# Reading a nanobody interface on a RES domain-containing protein

The target, a RES domain-containing protein from Polyangiales: MKLWRFTDPFDYRFARAGRVGGTWQDGEYKIRARNIVLDWESGSDIVGDFTWPGFDTDLVVTDGVGQALQESGVAGFDLRPVEMQESAEPAKRRSKKSRVKLPYEGPPLWDLWVTAWTASDRELSTLHEVLRDDGSSQLEVVGAQRWERVWDQQRMELVSVLHPRVEGQALVVPKMRGVFRVEEFPAWVFCTDDVKALIENHDFKNVSFLEMGDVLDR

The starting binder, a 124-residue nanobody: QVQLVESGGSLVQPGGSLRLSCAASGRTSSIYTIGWFRQAPGKEREFVAAINWKTGSTNYADSAKGRFTLSRDNTKNTVYLQMNSLKPDDTAVYYCAALLIKTSSTDPRYYRYWGQGTQVTVSS

Co-folded model of the target and the binder:
Amino acid sequence: MKLWRFTDPFDYRFARAGRVGGTWQDGEYKIRARNIVLDWESGSDIVGDFTWPGFDTDLVVTDGVGQALQESGVAGFDLRPVEMQESAEPAKRRSKKSRVKLPYEGPPLWDLWVTAWTASDRELSTLHEVLRDDGSSQLEVVGAQRWERVWDQQRMELVSVLHPRVEGQALVVPKMRGVFRVEEFPAWVFCTDDVKALIENHDFKNVSFLEMGDVLDR
Amino acid sequence: QVQLVESGGSLVQPGGSLRLSCAASGRTSSIYTIGWFRQAPGKEREFVAAINWKTGSTNYADSAKGRFTLSRDNTKNTVYLQMNSLKPDDTAVYYCAALLIKTSSTDPRYYRYWGQGTQVTVSS
Repeated sequence: MKLWRFTDPFDYRFARAGRVGGTWQDGEYKIRARNIVLDWESGSDIVGDFTWPGFDTDLVVTDGVGQALQESGVAGFDLRPVEMQESAEPAKRRSKKSRVKLPYEGPPLWDLWVTAWTASDRELSTLHEVLRDDGSSQLEVVGAQRWERVWDQQRMELVSVLHPRVEGQALVVPKMRGVFRVEEFPAWVFCTDDVKALIENHDFKNVSFLEMGDVLDR
Repeated sequence: QVQLVESGGSLVQPGGSLRLSCAASGRTSSIYTIGWFRQAPGKEREFVAAINWKTGSTNYADSAKGRFTLSRDNTKNTVYLQMNSLKPDDTAVYYCAALLIKTSSTDPRYYRYWGQGTQVTVSS
């Protein structure tokens, strides 16, 4: 069974918001002491089925997504309330671009709060410690799908290239199903094939996936 | 794709009784809970009562307990709010709403579909 992670497609047809509230404590990703507070950005007022207020870490979903997950018996999450605030920035020259307005009248939104955790199989996973410019190190999954921005000499611009999954490499986790986080990569949200298929079969918008490795049968 | 239509609102005297109806149509199998909310002029919309669509389990606001009874007719996809011992403070537009996910039933922000409302007036 394949291991996938949720990722922001950066589809600017849909509204974007930053997180101005909600905190991570005690292992950064295991406790949310306060509800997420969204600050909607200019650019679009079309609320997607997914909203990405904190890179790939925070998943805000519509009640339609929440319903689909609950009805299918997907495990590993709670739906937590989401709050919204008006921008604290002083009024400047009015932008002509759309923005989600308050009071909010779009579909109900929920923090898809992941409660299930697992750890990598260190013997079967291909993990690499990489030194960063500041002298710190981080763990990298080798052979997972990833996007890279590369210079295209012919087009004279940066383009996105998808590096495919390398079979026999990448991340391996013990038997697990539903949505979950992995201790070595706590900022990412992972899922199994059935969850990915469920989301794709409903044609939910503003979400994408990267193949990260494999889930063991045991 | 759920439509809700309220009916039964009218003028009644204090101490009187009234039965409101909420008829659901469309994809009614998606409903987790039907809730009743009310809004008086100049006030925020407030929770009155909710009934779980499948189990019939009910939940009431403190102001409704002992006076209001919520029930469902499974054969008609209709929910009834029986209101007894009505008071002038019960004067409001009453709304039914559909909640699609398993969560707290008291927060109107999480209800997806709303009826147009029915006026209840309690006056001598």

Every structure and effect described here is predicted, and none rests on binding measurements. Numbering runs sequentially along each chain, without an antibody scheme. Residues belong to the binder unless labelled as the target's.

The site combines a target helix (D63, G66, Q67, Q70, E71), strands (L79, W110) and loops (P81 to E83, P107, P108). The starting nanobody reaches it mainly through CDR3, where I101 lies between the helix and strands, while S30 in CDR1 hydrogen-bonds through its backbone to target Q67. This design is the first lead.

## 1. Y110N

Y110N, in CDR3, is predicted to impair binding severely. The tyrosine packs against target P81 and W110, whereas the asparagine variant has no reliable binding pose. The starting design may depend on that broad aromatic surface, and it remains the current lead.

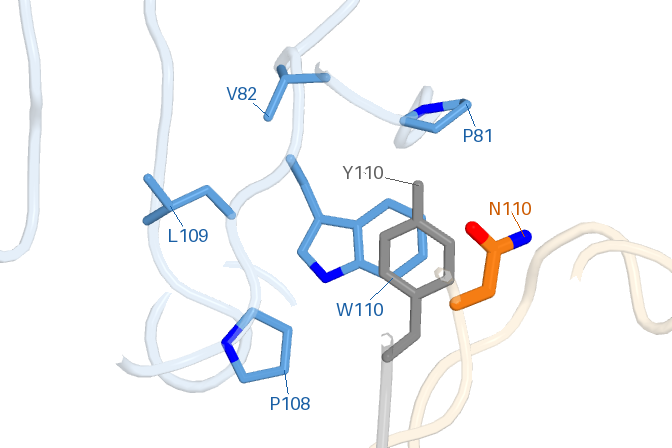
Y110N near target P81 and W110, with the old side chain in gray, the new one in orange and target residues in blue. These views use one predicted model apiece and draw its polar contacts as dashes; the description keeps to bonds found in a majority of the models.

## 2. L100I/K102R/T103V

Together, the CDR3 substitutions L100I/K102R/T103V are expected to help. L100 only grazes target D63 and Q67, but I100 packs on both and hydrogen-bonds through its backbone to Q67. R102 keeps lysine's backbone bond to target Q70, and also packs on that residue and bonds to its backbone. V103, like threonine, rests on target W110.

A closer fit along the helix is a plausible cause, though no single substitution can take the credit. This variant becomes the current lead.

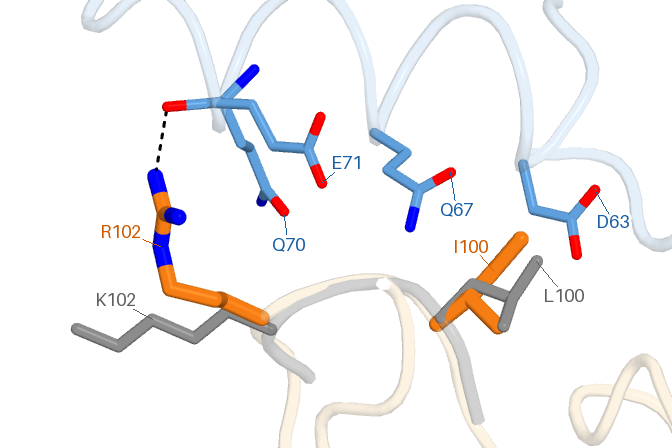
L100I and K102R beside target D63, Q67, Q70 and E71.

## 3. R112D

R112D is predicted to be strongly deleterious. The CDR3 arginine packs on target D63 and forms a salt bridge with it; with aspartate, the complex cannot be modelled confidently. Replacing an attraction with two neighboring negative charges is the likely problem. The lead keeps R112.

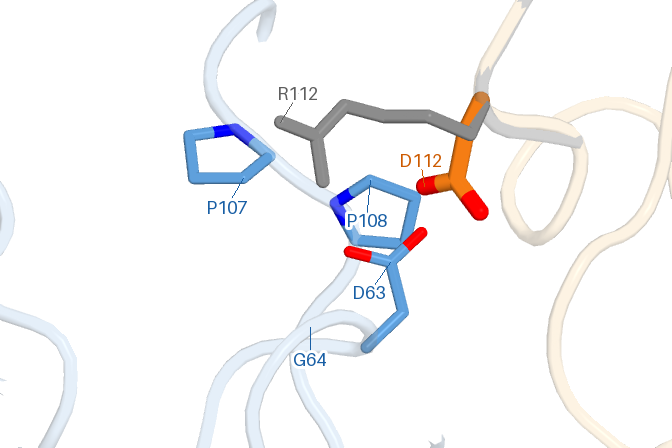
R112D, overlaid on the lead's pose, near target D63, P107 and P108.

## 4. R102S

Shortening the side chain with R102S is expected to hurt badly. Arginine both packs on and hydrogen-bonds to target Q70, and the serine variant finds no convincing pose. Serine has the same backbone groups, so the loss probably reflects arginine's reach and hydrogen-bonding tip. R102 stays.

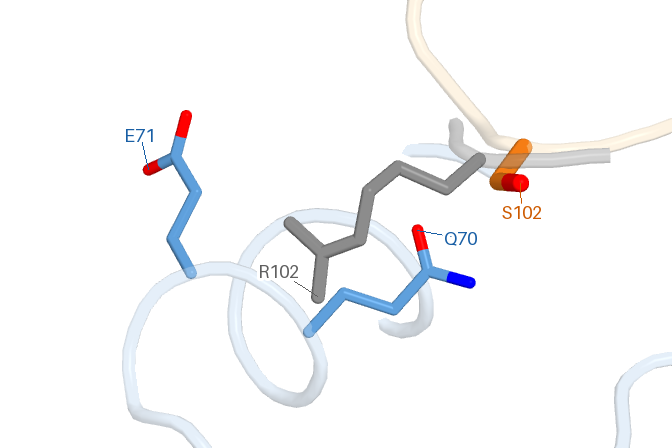
R102S, overlaid on the lead's pose, beside target Q70 and E71.

## 5. S30R/I101K/Y110F

S30R/I101K/Y110F is predicted to impair binding greatly. In the lead, S30 bonds to target Q67, I101 nestles among target D63, G66, Q67, L79 and W110, and Y110 now supplements its packing with a hydrogen bond to the target V82 backbone.

No dependable pose emerges for the variant. Lysine would bring charge into a partly hydrophobic pocket, arginine adds bulk at 30, and phenylalanine lacks tyrosine's hydroxyl. Any of these could matter, and none is carried forward.

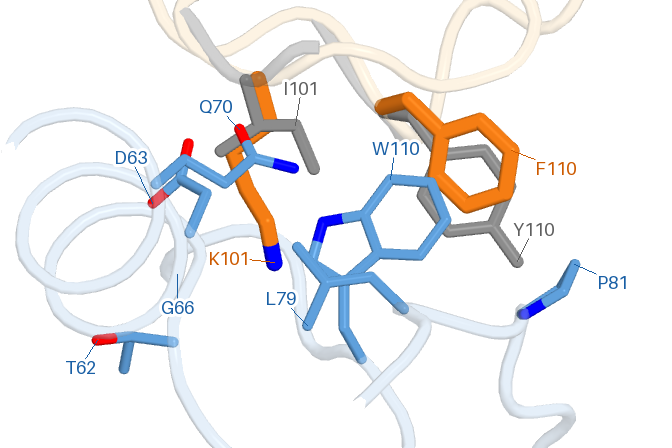
I101K and Y110F, overlaid on the lead's pose, with target D63, L79, P81 and W110.

## 6. I101V/D107E/Y110N

The CDR3 combination I101V/D107E/Y110N is predicted to be beneficial. V101 touches the same pocket residues as isoleucine, and neither acid at 107 makes a steady contact. N110 packs on target W110 but gives up target P81 and V82. Elsewhere, V103 gains target L79 and R112 gains target P107, while the backbone bonds from S30 and I100 to target Q67 disappear.

Y110N alone was predicted to be very harmful in variant 1, so its effect evidently depends on the surrounding sequence. Perhaps the smaller valine lets the loop settle differently. All three substitutions enter the current lead.

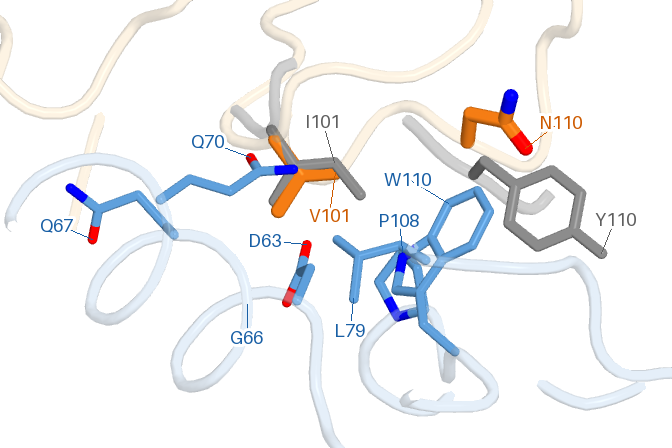
I101V and Y110N with target D63, Q67, L79 and W110.

## 7. S30L/V101W/R102Y

S30L/V101W/R102Y is expected to hurt substantially. In the lead, S30 only brushes target Q67, V101 occupies the pocket and R102 holds target Q70; the variant cannot be placed with confidence. Tryptophan may be too large for the pocket, and tyrosine may not reproduce arginine's bonding, but their effects cannot be separated from the leucine's. The lead is unchanged.

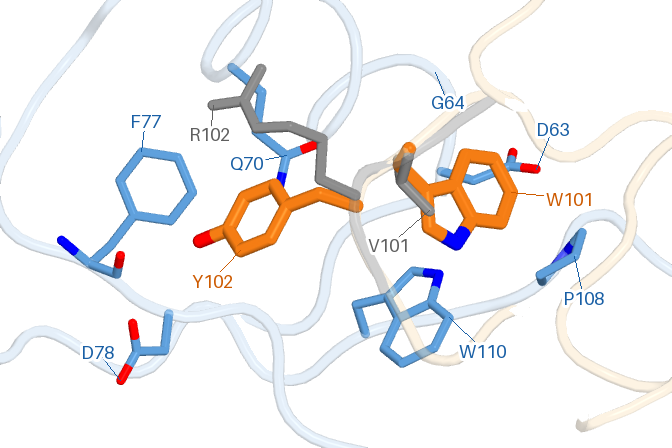
V101W and R102Y, overlaid on the lead's pose, near target D63, Q70 and W110.

## 8. S30G

In CDR1, S30G is predicted to improve binding. Where serine makes only a glancing contact with target Q67, glycine restores the backbone hydrogen bond. With no side chain and more backbone freedom, it probably eases the loop's approach to the helix. G30 joins the current lead.

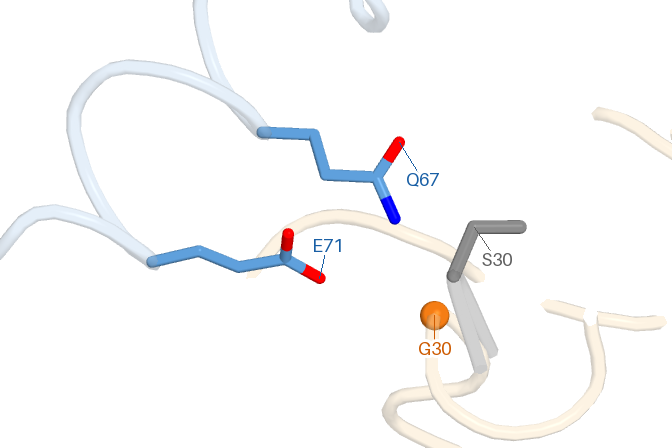
S30G beside target Q67 and E71.

## 9. I100L/V101L/N110W

I100L/V101L/N110W is predicted to be markedly deleterious. L100 keeps packing on target Q67 and gains a backbone bond to it, but loses target D63. L101 touches the same residues as valine, and W110 reaches target P81 as well as target W110. Meanwhile, V103 loses target L79.

The larger side chains may displace the loop, which would show how new contacts can come at the expense of overall fit. The variant is set aside.

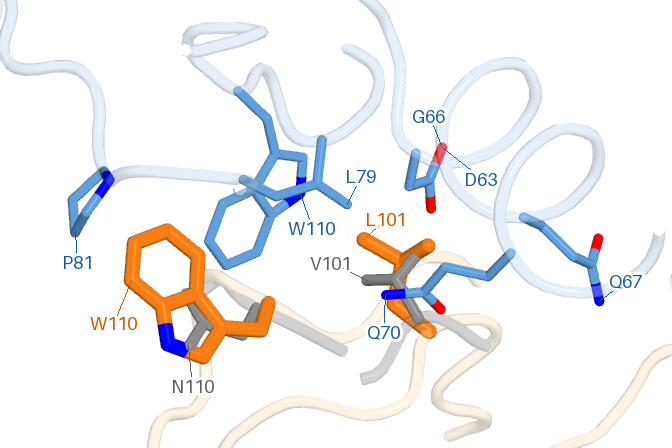
V101L and N110W with target D63, L79, P81 and W110.

## 10. Y111F

Removing a CDR3 hydroxyl with Y111F is expected to help. Both rings make only marginal contact with target P108, but neighboring R112 now packs on that proline. The benefit may therefore be indirect, through a small shift of the loop. This variant is the new lead.

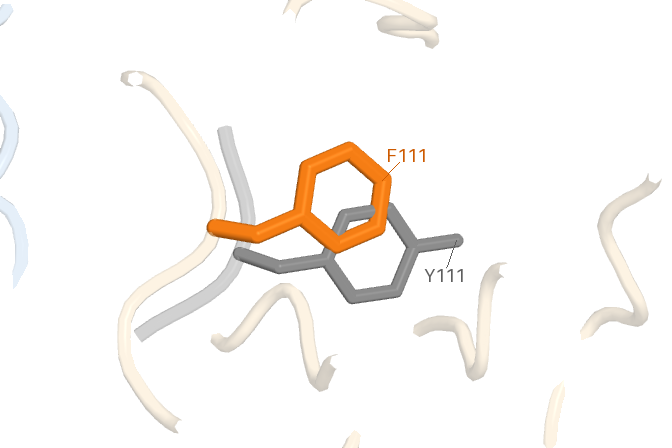
Y111F, with no target residue close enough to be drawn.

## 11. G30V/V101I/S105N

For G30V/V101I/S105N, the prediction is sharply impaired binding. V30 loses glycine's backbone bond and merely skims target Q67. I101 contacts the same pocket residues as valine, and N105 in CDR3 packs on target W110, which serine hardly reaches. The lost bond is the most visible cost, although extra bulk at 101 or 105 could contribute. The lead stands.

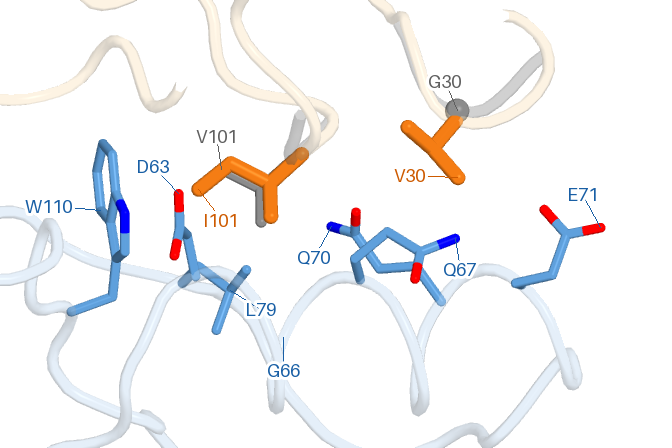
G30V and V101I with target Q67, E71, L79 and W110.

## 12. I100G

I100G is expected to hurt considerably. Glycine gains a backbone hydrogen bond to target Q67 but loses isoleucine's packing on target D63 and Q67. That packing, and perhaps the stiffness of a β-branched residue, seems worth more than the bond. I100 is retained.

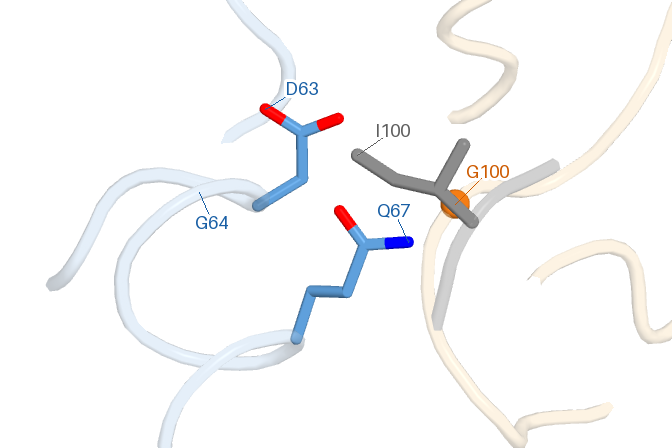
I100G beside target D63, G64 and Q67.

## 13. G30I/V101R/R109Y

G30I/V101R/R109Y is predicted to be highly deleterious. The lead uses G30 to bond to target Q67, V101 to fill the pocket, and R109 in CDR3 to bond to the target V82 backbone. The variant yields no trustworthy pose. A long, charged residue in the pocket is one suspect, echoing variant 5, but all three contacts are at risk. None of the substitutions is kept.

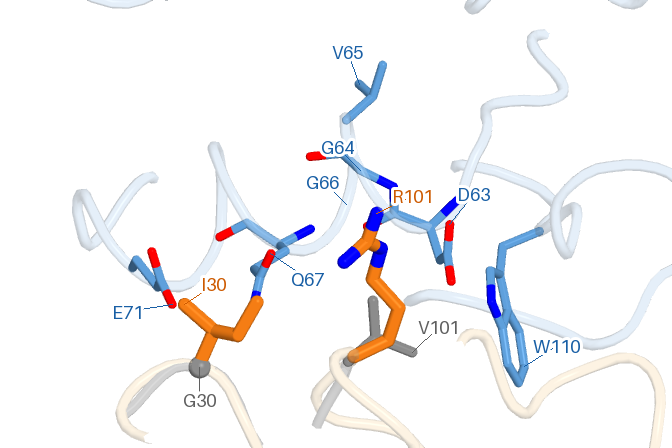
G30I and V101R, overlaid on the lead's pose, near target D63, Q67 and W110.

## 14. R27A/V103T/F111L

R27A/V103T/F111L is predicted to impair binding heavily. In the lead, R27 in CDR1 forms a salt bridge with target E71, V103 packs on target L79 and W110, and F111 lies at the edge of target P108. The variant's pose is too uncertain to read. Alanine cannot form the bridge and threonine adds polarity against a hydrophobic patch, but the cause is not isolated. The lead is unchanged.

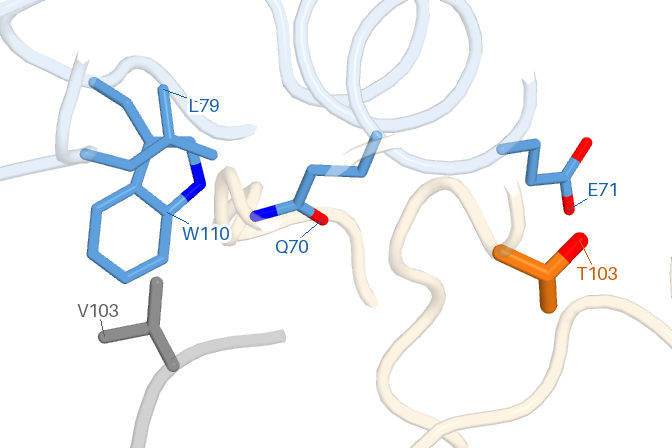
V103T, overlaid on the lead's pose, with target Q70, L79 and W110.

## The final design

Variant 10 is the best overall. It carries S30G/L100I/I101V/K102R/T103V/D107E/Y110N/Y111F, has a confidently modelled interface, and is predicted to bind far better than the starting nanobody.

Its sequence: QVQLVESGGSLVQPGGSLRLSCAASGRTSGIYTIGWFRQAPGKEREFVAAINWKTGSTNYADSAKGRFTLSRDNTKNTVYLQMNSLKPDDTAVYYCAALIVRVSSTEPRNFRYWGQGTQVTVSS

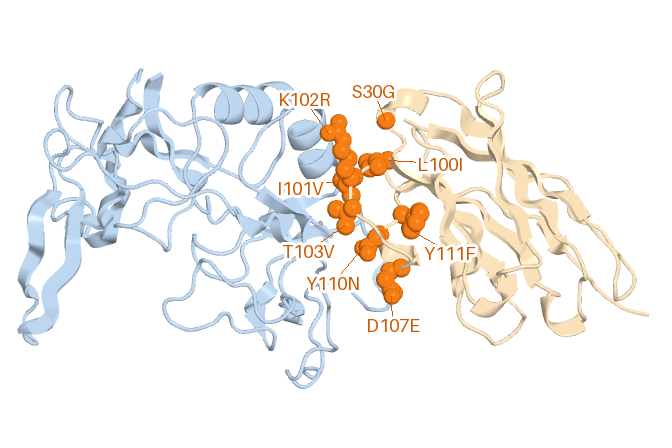
The final complex, with the target in pale blue, the binder in pale orange and side chains that differ from the start as orange spheres.

## What this target wants from a binder

The predictions favor a compact hydrophobic core in CDR3: I100 against target D63 and Q67, V101 between the helix and strands, and V103 on target L79 and W110. Around it they favor arginines, with R112 pairing with target D63 and R102 holding target Q70. R27 at target E71 and R109 at target V82 also make contacts, though neither is tested alone.

Glycine is favored at 30, where the backbone does the bonding, and phenylalanine at 111, probably for an indirect reason. Position 110 depends on context, with asparagine accommodated in the later designs but not in the starting one.

The clearest things to avoid are an acid at 112 and a very small residue at 100 or 102. Large or charged residues at 101, and anything bigger than serine at 30, also look unfavorable, although that evidence comes only from combined substitutions.